Engineer: The target is the cAMP receptor protein from Thalassoglobus: MSPEAKKHIQQFHKEIRSSRILDNLTLGEIERMGDHVRFDDFIKGADILSEGNTYQGLWLILDGTCKVIKRCGDQENVLATLEPGTVFGEMSFFECVPHSASVRAETNVKTLCLTREEFEALRTSCGTVNEKIAINLVKLISERLRRMDGWTCELIETDGSTQQHQEWHDFRARLYSDIFD

The starting nanobody, numbered sequentially, is: QVQLQESGGGTVQPGGSLKLSCSAAPEYFSSFNVVGWFRQAPGQEREFVAGIQLDSGNKYYADSVKGRFTISRDNAMNAVYLQMNSVKAEDTAVYYCAADPHSPFSTTASNYDYWGQGTQVTVSS

Backbone model:
């Protein structure tokens, strides 16, 4: 592990140890991963991920905040604010598909990044780390989907109409179908 | 190994202007995603000055140069320019061009794979 990677891991050990993608990694496994990660700085206003691009990587925010932004017509809508310890890039990490939203630095931001290329290289040096990261990513995605289900339920209860409840159930059925025409 | 070539450095009076250029062979330039300018004064660490993301055209500036420097590109010439206006004594440094083919824009110098040799800018009082 390079001296610079060791310094960053020590400096941001709380964010690293609390992150969803690095859950249950031993200290030795984190050190081995340290040979395969990049530490990046982004200035306020920079798009770390751009909607429509196919960059493949997992980013862990170490310092600063980001916004998730989706363009709807001529307007940009803020979908979320991301804090230190939060991971993004997860939805395109295993599939080379366009990012559905942009991630923009709201402040100056520091990240730890595991590119898809370096993730594959980890399989040769420490396959156990690959397995743990992949499982953690599935858990993270599943949790985000369950939150969406909970929000949908909450929105339906707030509006209270029988028609809206049926529309929500119909939408959810389409969400789990294979094909949209 | 790919080599970036800087030009345009020199001596300039405070308040004056200079234009720096960074170029590479077309086959390498077409593969770059980001181009940045960094500078290093004697006894200082290399610091970010300005950058451009080539696919989007998005431009980024360090606070110390914002409003005074402008980064631009010329696709026909396979070059990136740094227009330095209203220069100050603290702008005296060696200016380096750096490029990377795969990163989102970053101000971290060690994450850039390709570097020029540097060009000296001296702001004389």
């Amino acid at each position: 592990m390079s001296p610079e990677a060791k310094k960053h891991i020590q400096q941001f050990h709380k964010e690293i140890r609390s992150s969803r993608i690095l859950d249950n990694l031993t200290l030795g496994e984190i050190e081995r991963m340290g040979d395969h990660v990049r530490f990046d700085d982004f200035i306020k206003g920079a798009d770390i991920l751009s909607e429509g691009n196919t960059y493949q990587g997992l980013w862990l925010i170490l310092d600063g905040t980001c916004k998730v932004i989706k363009r709807c017509g001529d307007q940009e809508n803020v979908l979320a604010t991301l804090e230190p310890g939060t991971v993004f890039g997860e939805m395109s990490f295993f599939e080379c598909v366009p990012h559905s939203a942009s991630v923009r630095a709201e402040t100056n931001v520091k990240t730890l990044c595991l590119t898809r290329e370096e993730f594959e290289a980890l399989r040769t040096s420490c396959g156990t780390v690959n397995e743990k990261i992949a499982i953690n990513l599935v858990k993270l995605i599943s949790e985000r989907l369950r939150r969406m289900d909970g929000w949908t339920c909450e929105l339906i209860e707030t509006d209270g109409s029988t028609q809206q409840h049926q529309e929500w159930h119909d939408f959810r059925a389409r969400l789990y179908s294979d094909i949209f025409d | 190994q790919v080599q970036l070539q800087e030009s345009g450095g020199g001596t300039v009076q405070p308040g004056g202007s200079l234009k720096l250029s960074c170029s590479a062979a077309p086959e390498y330039f077409s593969s770059f995603n980001v181009v940045g300018w960094f500078r290093q004064a004697p006894g200082q660490e290399r610091e970010f000055v300005a950058g451009i993301q080539l696919d989007s055209g998005n431009k980024y500036y360090a606070d110390s140069v914002k409003g005074r420097f402008t980064i631009s590109r010329d696709n026909a010439m396979n070059a990136v320019y740094l227009q330095m206006n209203s220069v100050k004594a603290e702008d005296t440094a060696v200016y380096y061009c750096a490029a990377d083919p795969h990163s989102p824009f970053s101000t971290t110098a060690s994450n850039y794979d390709y570097w020029g040799q540097g060009t000296q800018v001296t702001v004389s009082s």

Analyst: All structures and binding changes here come from computational prediction, not measurement.

Engineer: Would P104F with F105V in CDR3 make this binder worse or better?

Analyst: Worse, by prediction. Binder P104 rests against target I48, Y55 and W59, while binder F105 only grazes the surface. The variant has no reliable pose to explain the loss.

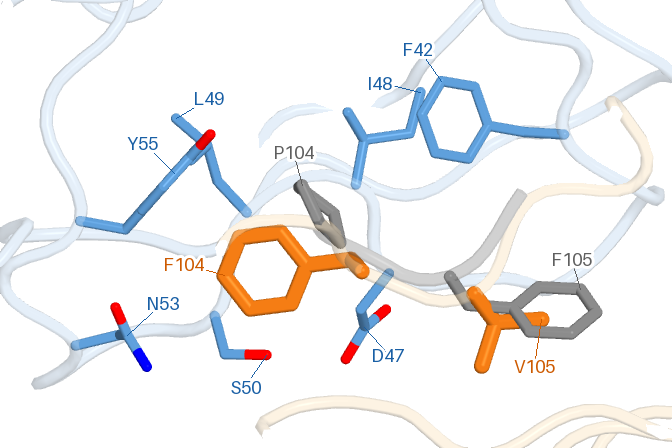
P104F and F105V near target F42, I48 and Y55, with old side chains gray, new ones orange and target residues blue. Only one of the repeated predictions is pictured each time, with dashes for its possible hydrogen bonds; the text goes by what most predictions agree on, which may be fewer bonds.

Engineer: What would you anticipate from pairing P104F with K59A?

Analyst: A predicted decline. K59, in CDR2, has no steady target contact to lose, and the variant's placement is uncertain, so the cause is unclear.

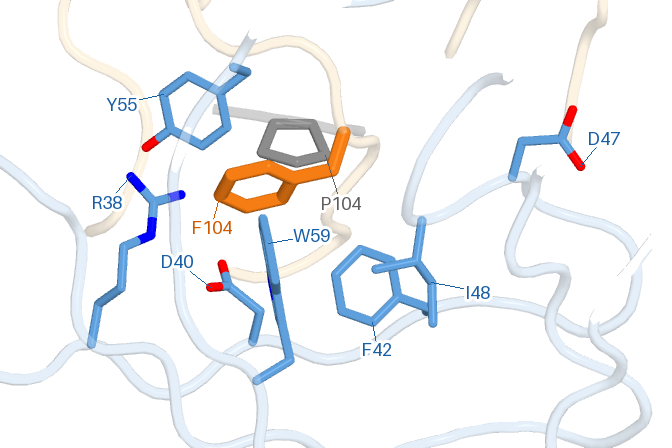
P104F beside target F42, I48, Y55 and W59.

Engineer: Can I order S103P with F105V without losing binding?

Analyst: Yes, predicted binding improves greatly, making this the running best. Binder position 103 trades a hydrogen bond to target R38 for packing on Y55, while binder V105 makes little contact. Binder H102 gains packing and a hydrogen bond with target Y55, and binder Y60 reaches target G45, though binder P104 leaves target W59. Proline may brace the loop, but either substitution could be responsible.

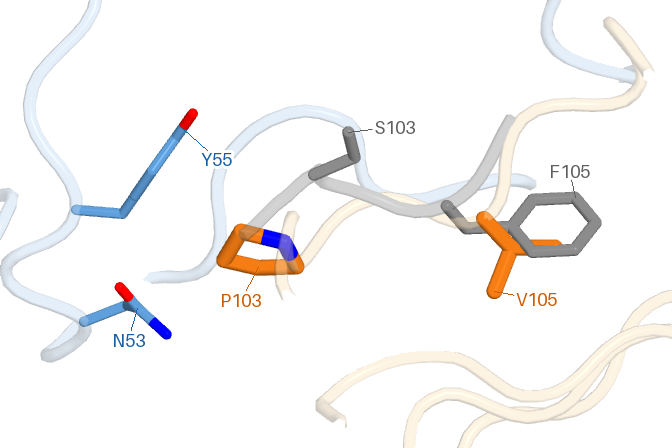
S103P and F105V, with the binders superimposed, near target N53 and Y55.

Engineer: Would you keep or drop Y60R with P103K?

Analyst: Drop it; modelled binding suffers badly. Y60, in CDR2, lies against target I43, G45 and A46, and binder P103 against target Y55. Flexible, charged side chains may suit these patches poorly, but no dependable pose confirms that.

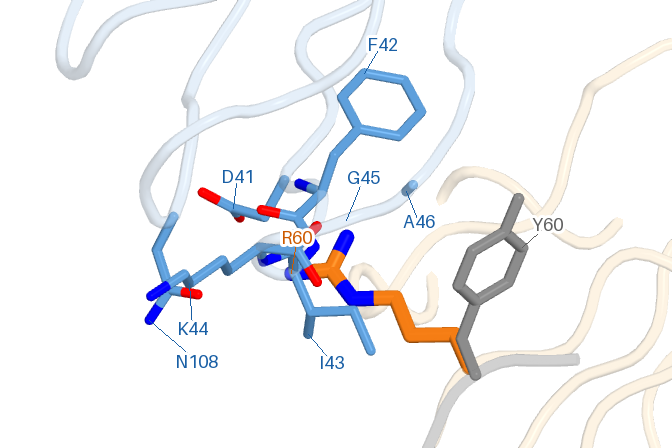
Y60R overlaid on the earlier pose, near target I43, G45 and A46.

Engineer: Would N58H with T108M help or hurt?

Analyst: It is predicted to hurt greatly. Binder H58 gains a hydrogen bond to target D47, but methionine replaces binder T108's hydrogen bonds to target D41 with packing. Binder H102 also loses its bond to target Y55. Those polar losses plausibly outweigh the gain.

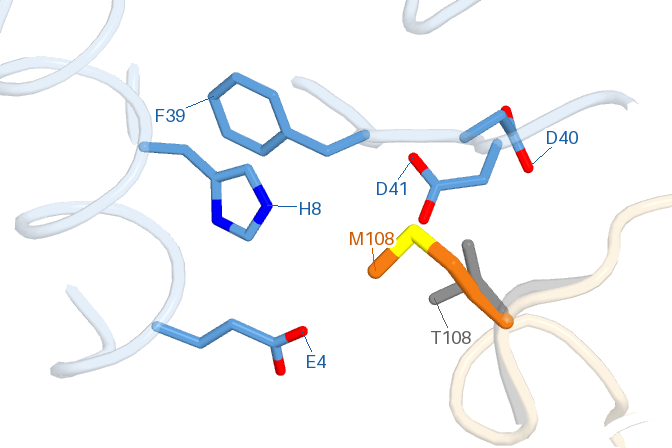
T108M beside target F39, D40 and D41.

Engineer: What do you expect from Y60N?

Analyst: A steep decline in computed binding. Asparagine still touches target A46 but gives up I43, G45 and the hydrogen bond to D47's backbone. It may be too short to span this target loop.

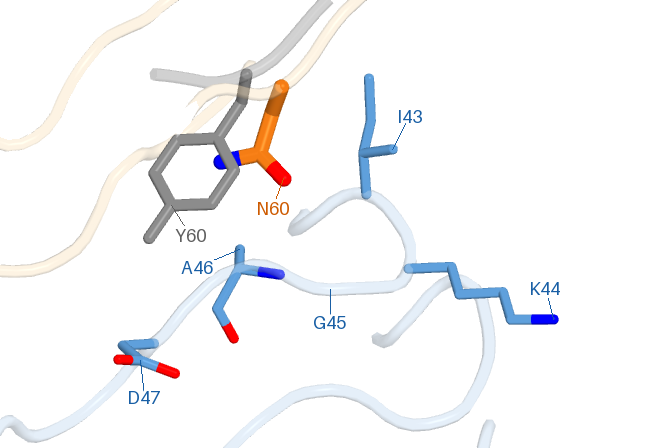
Y60N beside the target loop from I43 to D47.

Engineer: Is P103Y safe to order?

Analyst: No, predicted binding drops sharply. Tyrosine keeps target Y55 and adds packing and a hydrogen bond with R38. However, binder H102 loses its bond to target Y55, and binder Y60 leaves target G45. Proline's shaping of the loop may matter more than extra contacts.

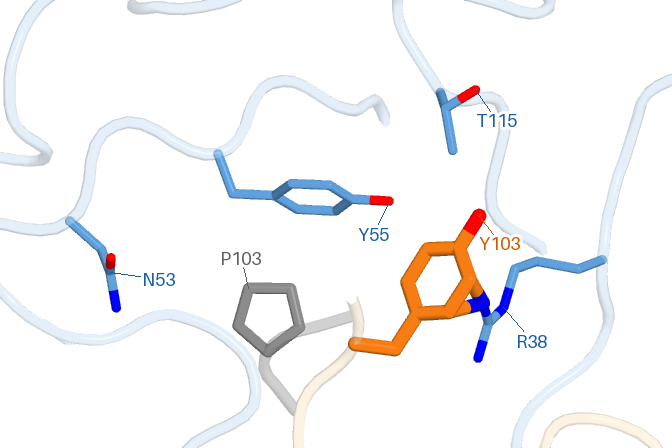
P103Y near target R38, N53 and Y55.

Engineer: Would you keep P104F alone on the running best?

Analyst: Keep it; predicted binding improves, so it carries forward. Proline here touches target F42 and I48, whereas phenylalanine reaches R38, F42, Y55 and W59, a largely aromatic patch that seems to suit a ring. Its earlier losses came with other substitutions and the starting loop, so context appears to matter.

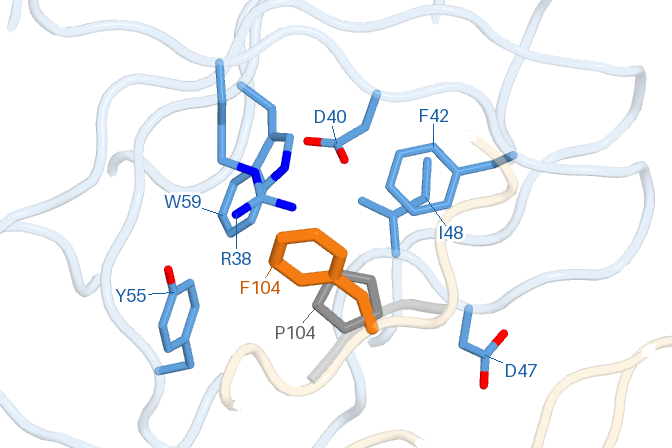
P104F among target R38, F42, Y55 and W59.

Engineer: Would F104Y with N111I bind better or worse?

Analyst: Much worse, by prediction. Binder Y104 hydrogen-bonds to target D40 but leaves R38 and W59. Binder I111 cannot make asparagine's hydrogen bonds to target D40 and the F39 backbone. The hydroxyl may draw the ring out of place, though neither substitution is isolated.

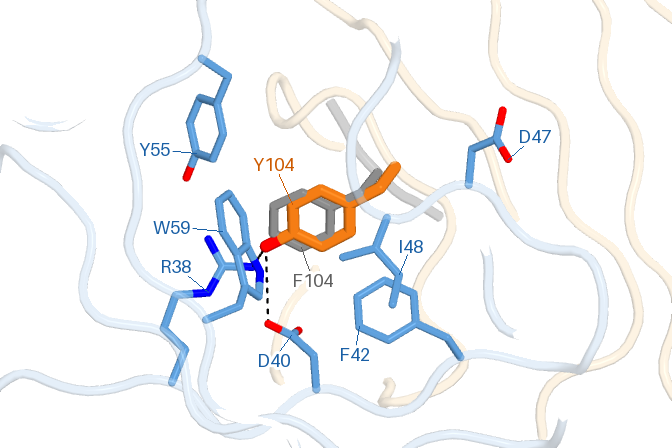
F104Y near target D40, F42, I48 and Y55.

Engineer: What outcome would you anticipate for P103A with V105L?

Analyst: A large predicted decline. The binder loses the proline that rests on target Y55 and enlarges a side chain that hardly touches the target. A looser loop is possible, but the pose is too uncertain to say.

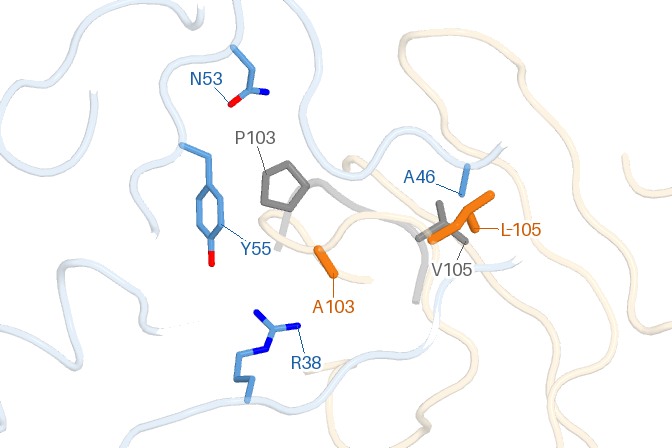
P103A and V105L near target R38, A46, N53 and Y55.

Engineer: Can I order N33G in CDR1 without worry?

Analyst: No, binding is expected to drop. Neither residue steadily touches the target, and polar contacts actually appear elsewhere, so the contacts don't explain this result.

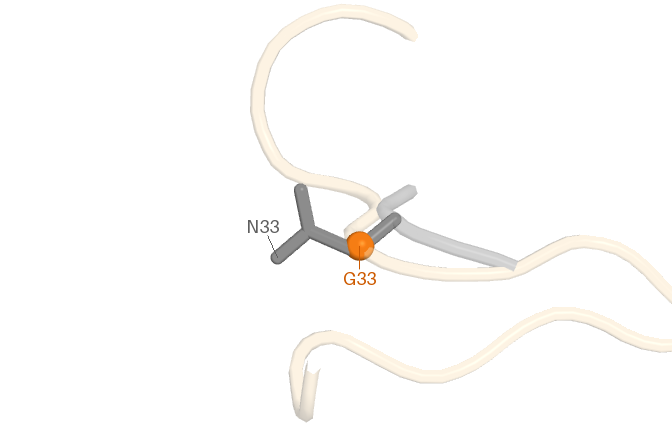
N33G, with no target residue close enough to draw.

Engineer: Keep or drop F104V with T108S?

Analyst: Drop it; computed binding suffers heavily. Binder V104 retains only target F42 from the aromatic patch, and binder S108 loses the hydrogen bonds to target D41 despite keeping a hydroxyl. Either loss could matter.

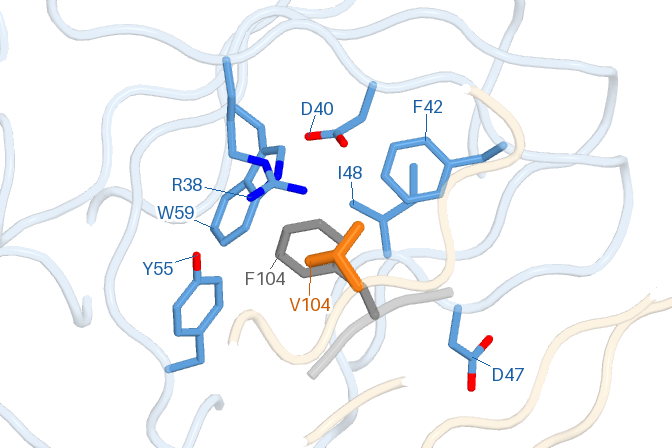
F104V near target R38, F42, Y55 and W59.

Engineer: Would Q53V with H102V weaken or strengthen binding?

Analyst: Strengthen it, by prediction, and this becomes the running best. Binder position 53 gives up only a faint touch on target S50. Binder V102 still packs on target Y55, without histidine's hydrogen bonds to R38 and Y55. Meanwhile, binder D100 forms a salt bridge with target R38, and binder P103 reaches target N53. The smaller residue at 102 may free that arginine, but credit belongs to the pair.

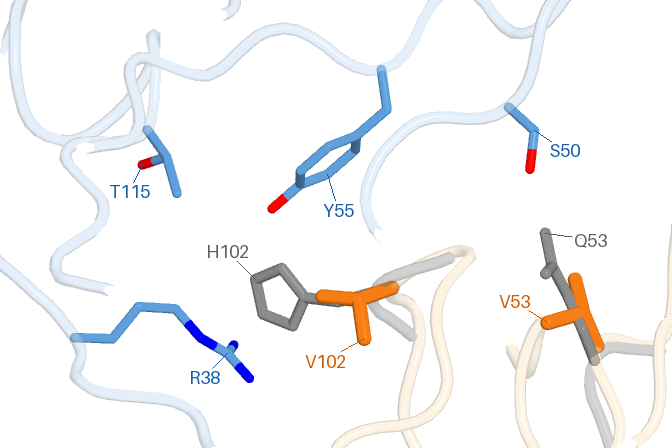
H102V and Q53V near target R38, S50 and Y55.

Engineer: What would T107D do?

Analyst: Cause a large predicted decline. Binder T107 pairs backbone to backbone with target D41. Aspartate would put negative charge near target D40 and D41, so repulsion is plausible, although the variant cannot be placed reliably.

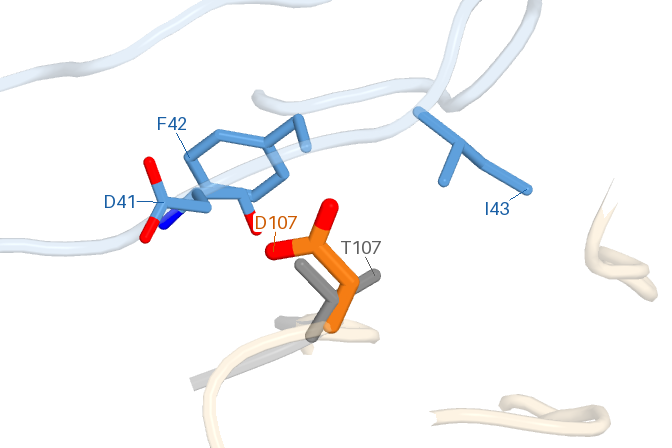
T107D overlaid on the earlier pose, near target D41, F42 and I43.

Engineer: Could I order N111P without sacrificing binding?

Analyst: Yes, predicted binding holds steady, though the running best stays unchanged. Proline loses the hydrogen bonds to target F39 and D40 but packs on D40. New packing from binder V102, F104 and T108 may compensate.

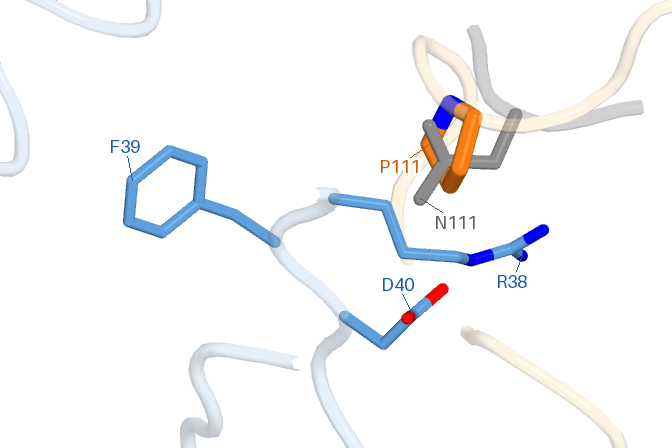
N111P beside target R38, F39 and D40.

Engineer: Is V102Y with F104M worth keeping?

Analyst: Drop it; modelled binding suffers. Binder Y102 spreads over target R38, F42 and Y55 and hydrogen-bonds to W59, while binder M104 shifts to target I48 and L49. A ring supplied from 102 may be an imperfect replacement for one at 104.

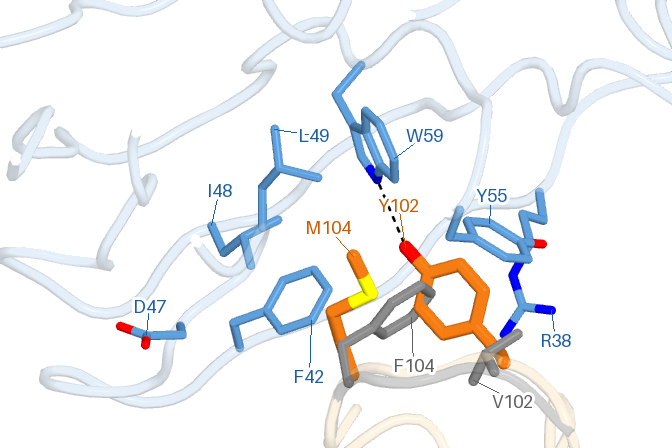
F104M and V102Y near target F42, I48, Y55 and W59.

Engineer: Hypothetically, is Y60Q better or worse?

Analyst: Neither, by prediction, so tyrosine stays. Glutamine loses target I43 and D47 but touches A46 and hydrogen-bonds to G45's backbone. Being longer than asparagine may let it reach that backbone.

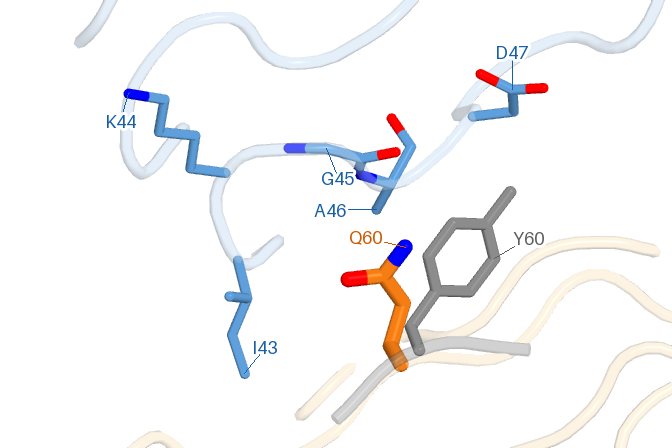
Y60Q near target G45, A46 and D47.

Engineer: What would you anticipate from F104Q?

Analyst: A decline in predicted binding. Glutamine contacts target F42, I48, Y55 and W59 and bonds to I48's backbone, but leaves R38, which also loses its salt bridge with binder D100. A polar amide probably suits this patch less than a phenyl ring.

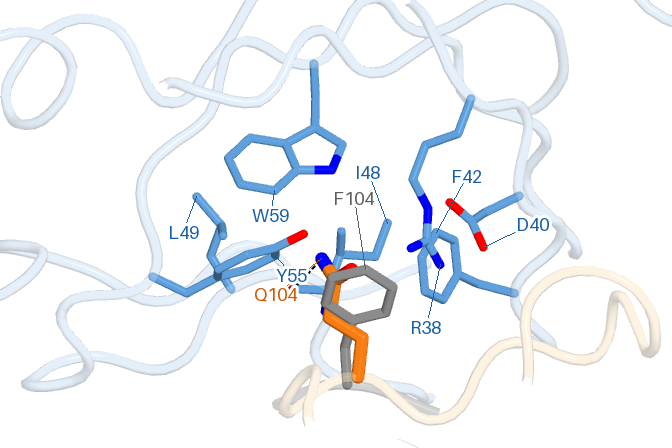
F104Q among target R38, F42, I48, Y55 and W59.

Engineer: Which design is best overall?

Analyst: The one carrying Q53V, H102V, S103P, P104F and F105V, with a confidently modelled interface and far better predicted binding than the start: QVQLQESGGGTVQPGGSLKLSCSAAPEYFSSFNVVGWFRQAPGQEREFVAGIVLDSGNKYYADSVKGRFTISRDNAMNAVYLQMNSVKAEDTAVYYCAADPVPFVSTTASNYDYWGQGTQVTVSS

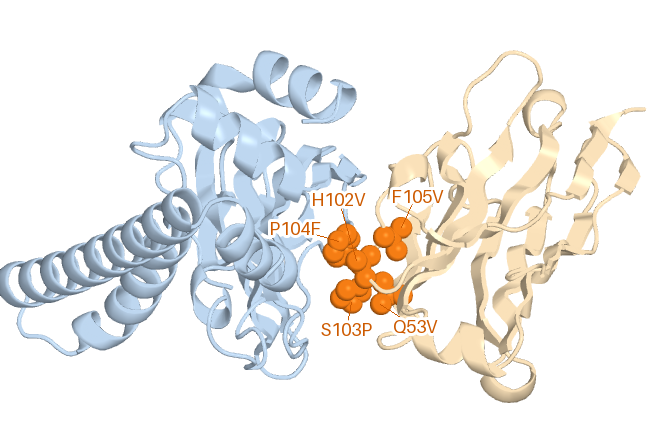
The final complex, with the target pale blue, the binder pale orange and the substituted side chains as orange spheres.

Engineer: What does this target want from a binder?

Analyst: The predictions favor a CDR3 that combines nonpolar packing with hydrogen bonds along a target strand. Binder V102, P103 and F104 gather around target Y55, with the phenylalanine also covering target R38 and F42. Binder D100 supplies an acid for target R38, while the small hydroxyl-bearing S106, T107 and T108 of the binder bond to target D40 and D41. Outside CDR3, framework F48 rests on target I43, and binder position 60 seems to need enough reach to bond to the target loop's backbone, as tyrosine and glutamine do. Binder position 111 accepts asparagine or proline.

They disfavor aspartate at binder position 107, asparagine at 60, glycine at 33, and replacing P103 or F104. Replacing T108 also looks risky, though that evidence comes only from paired substitutions.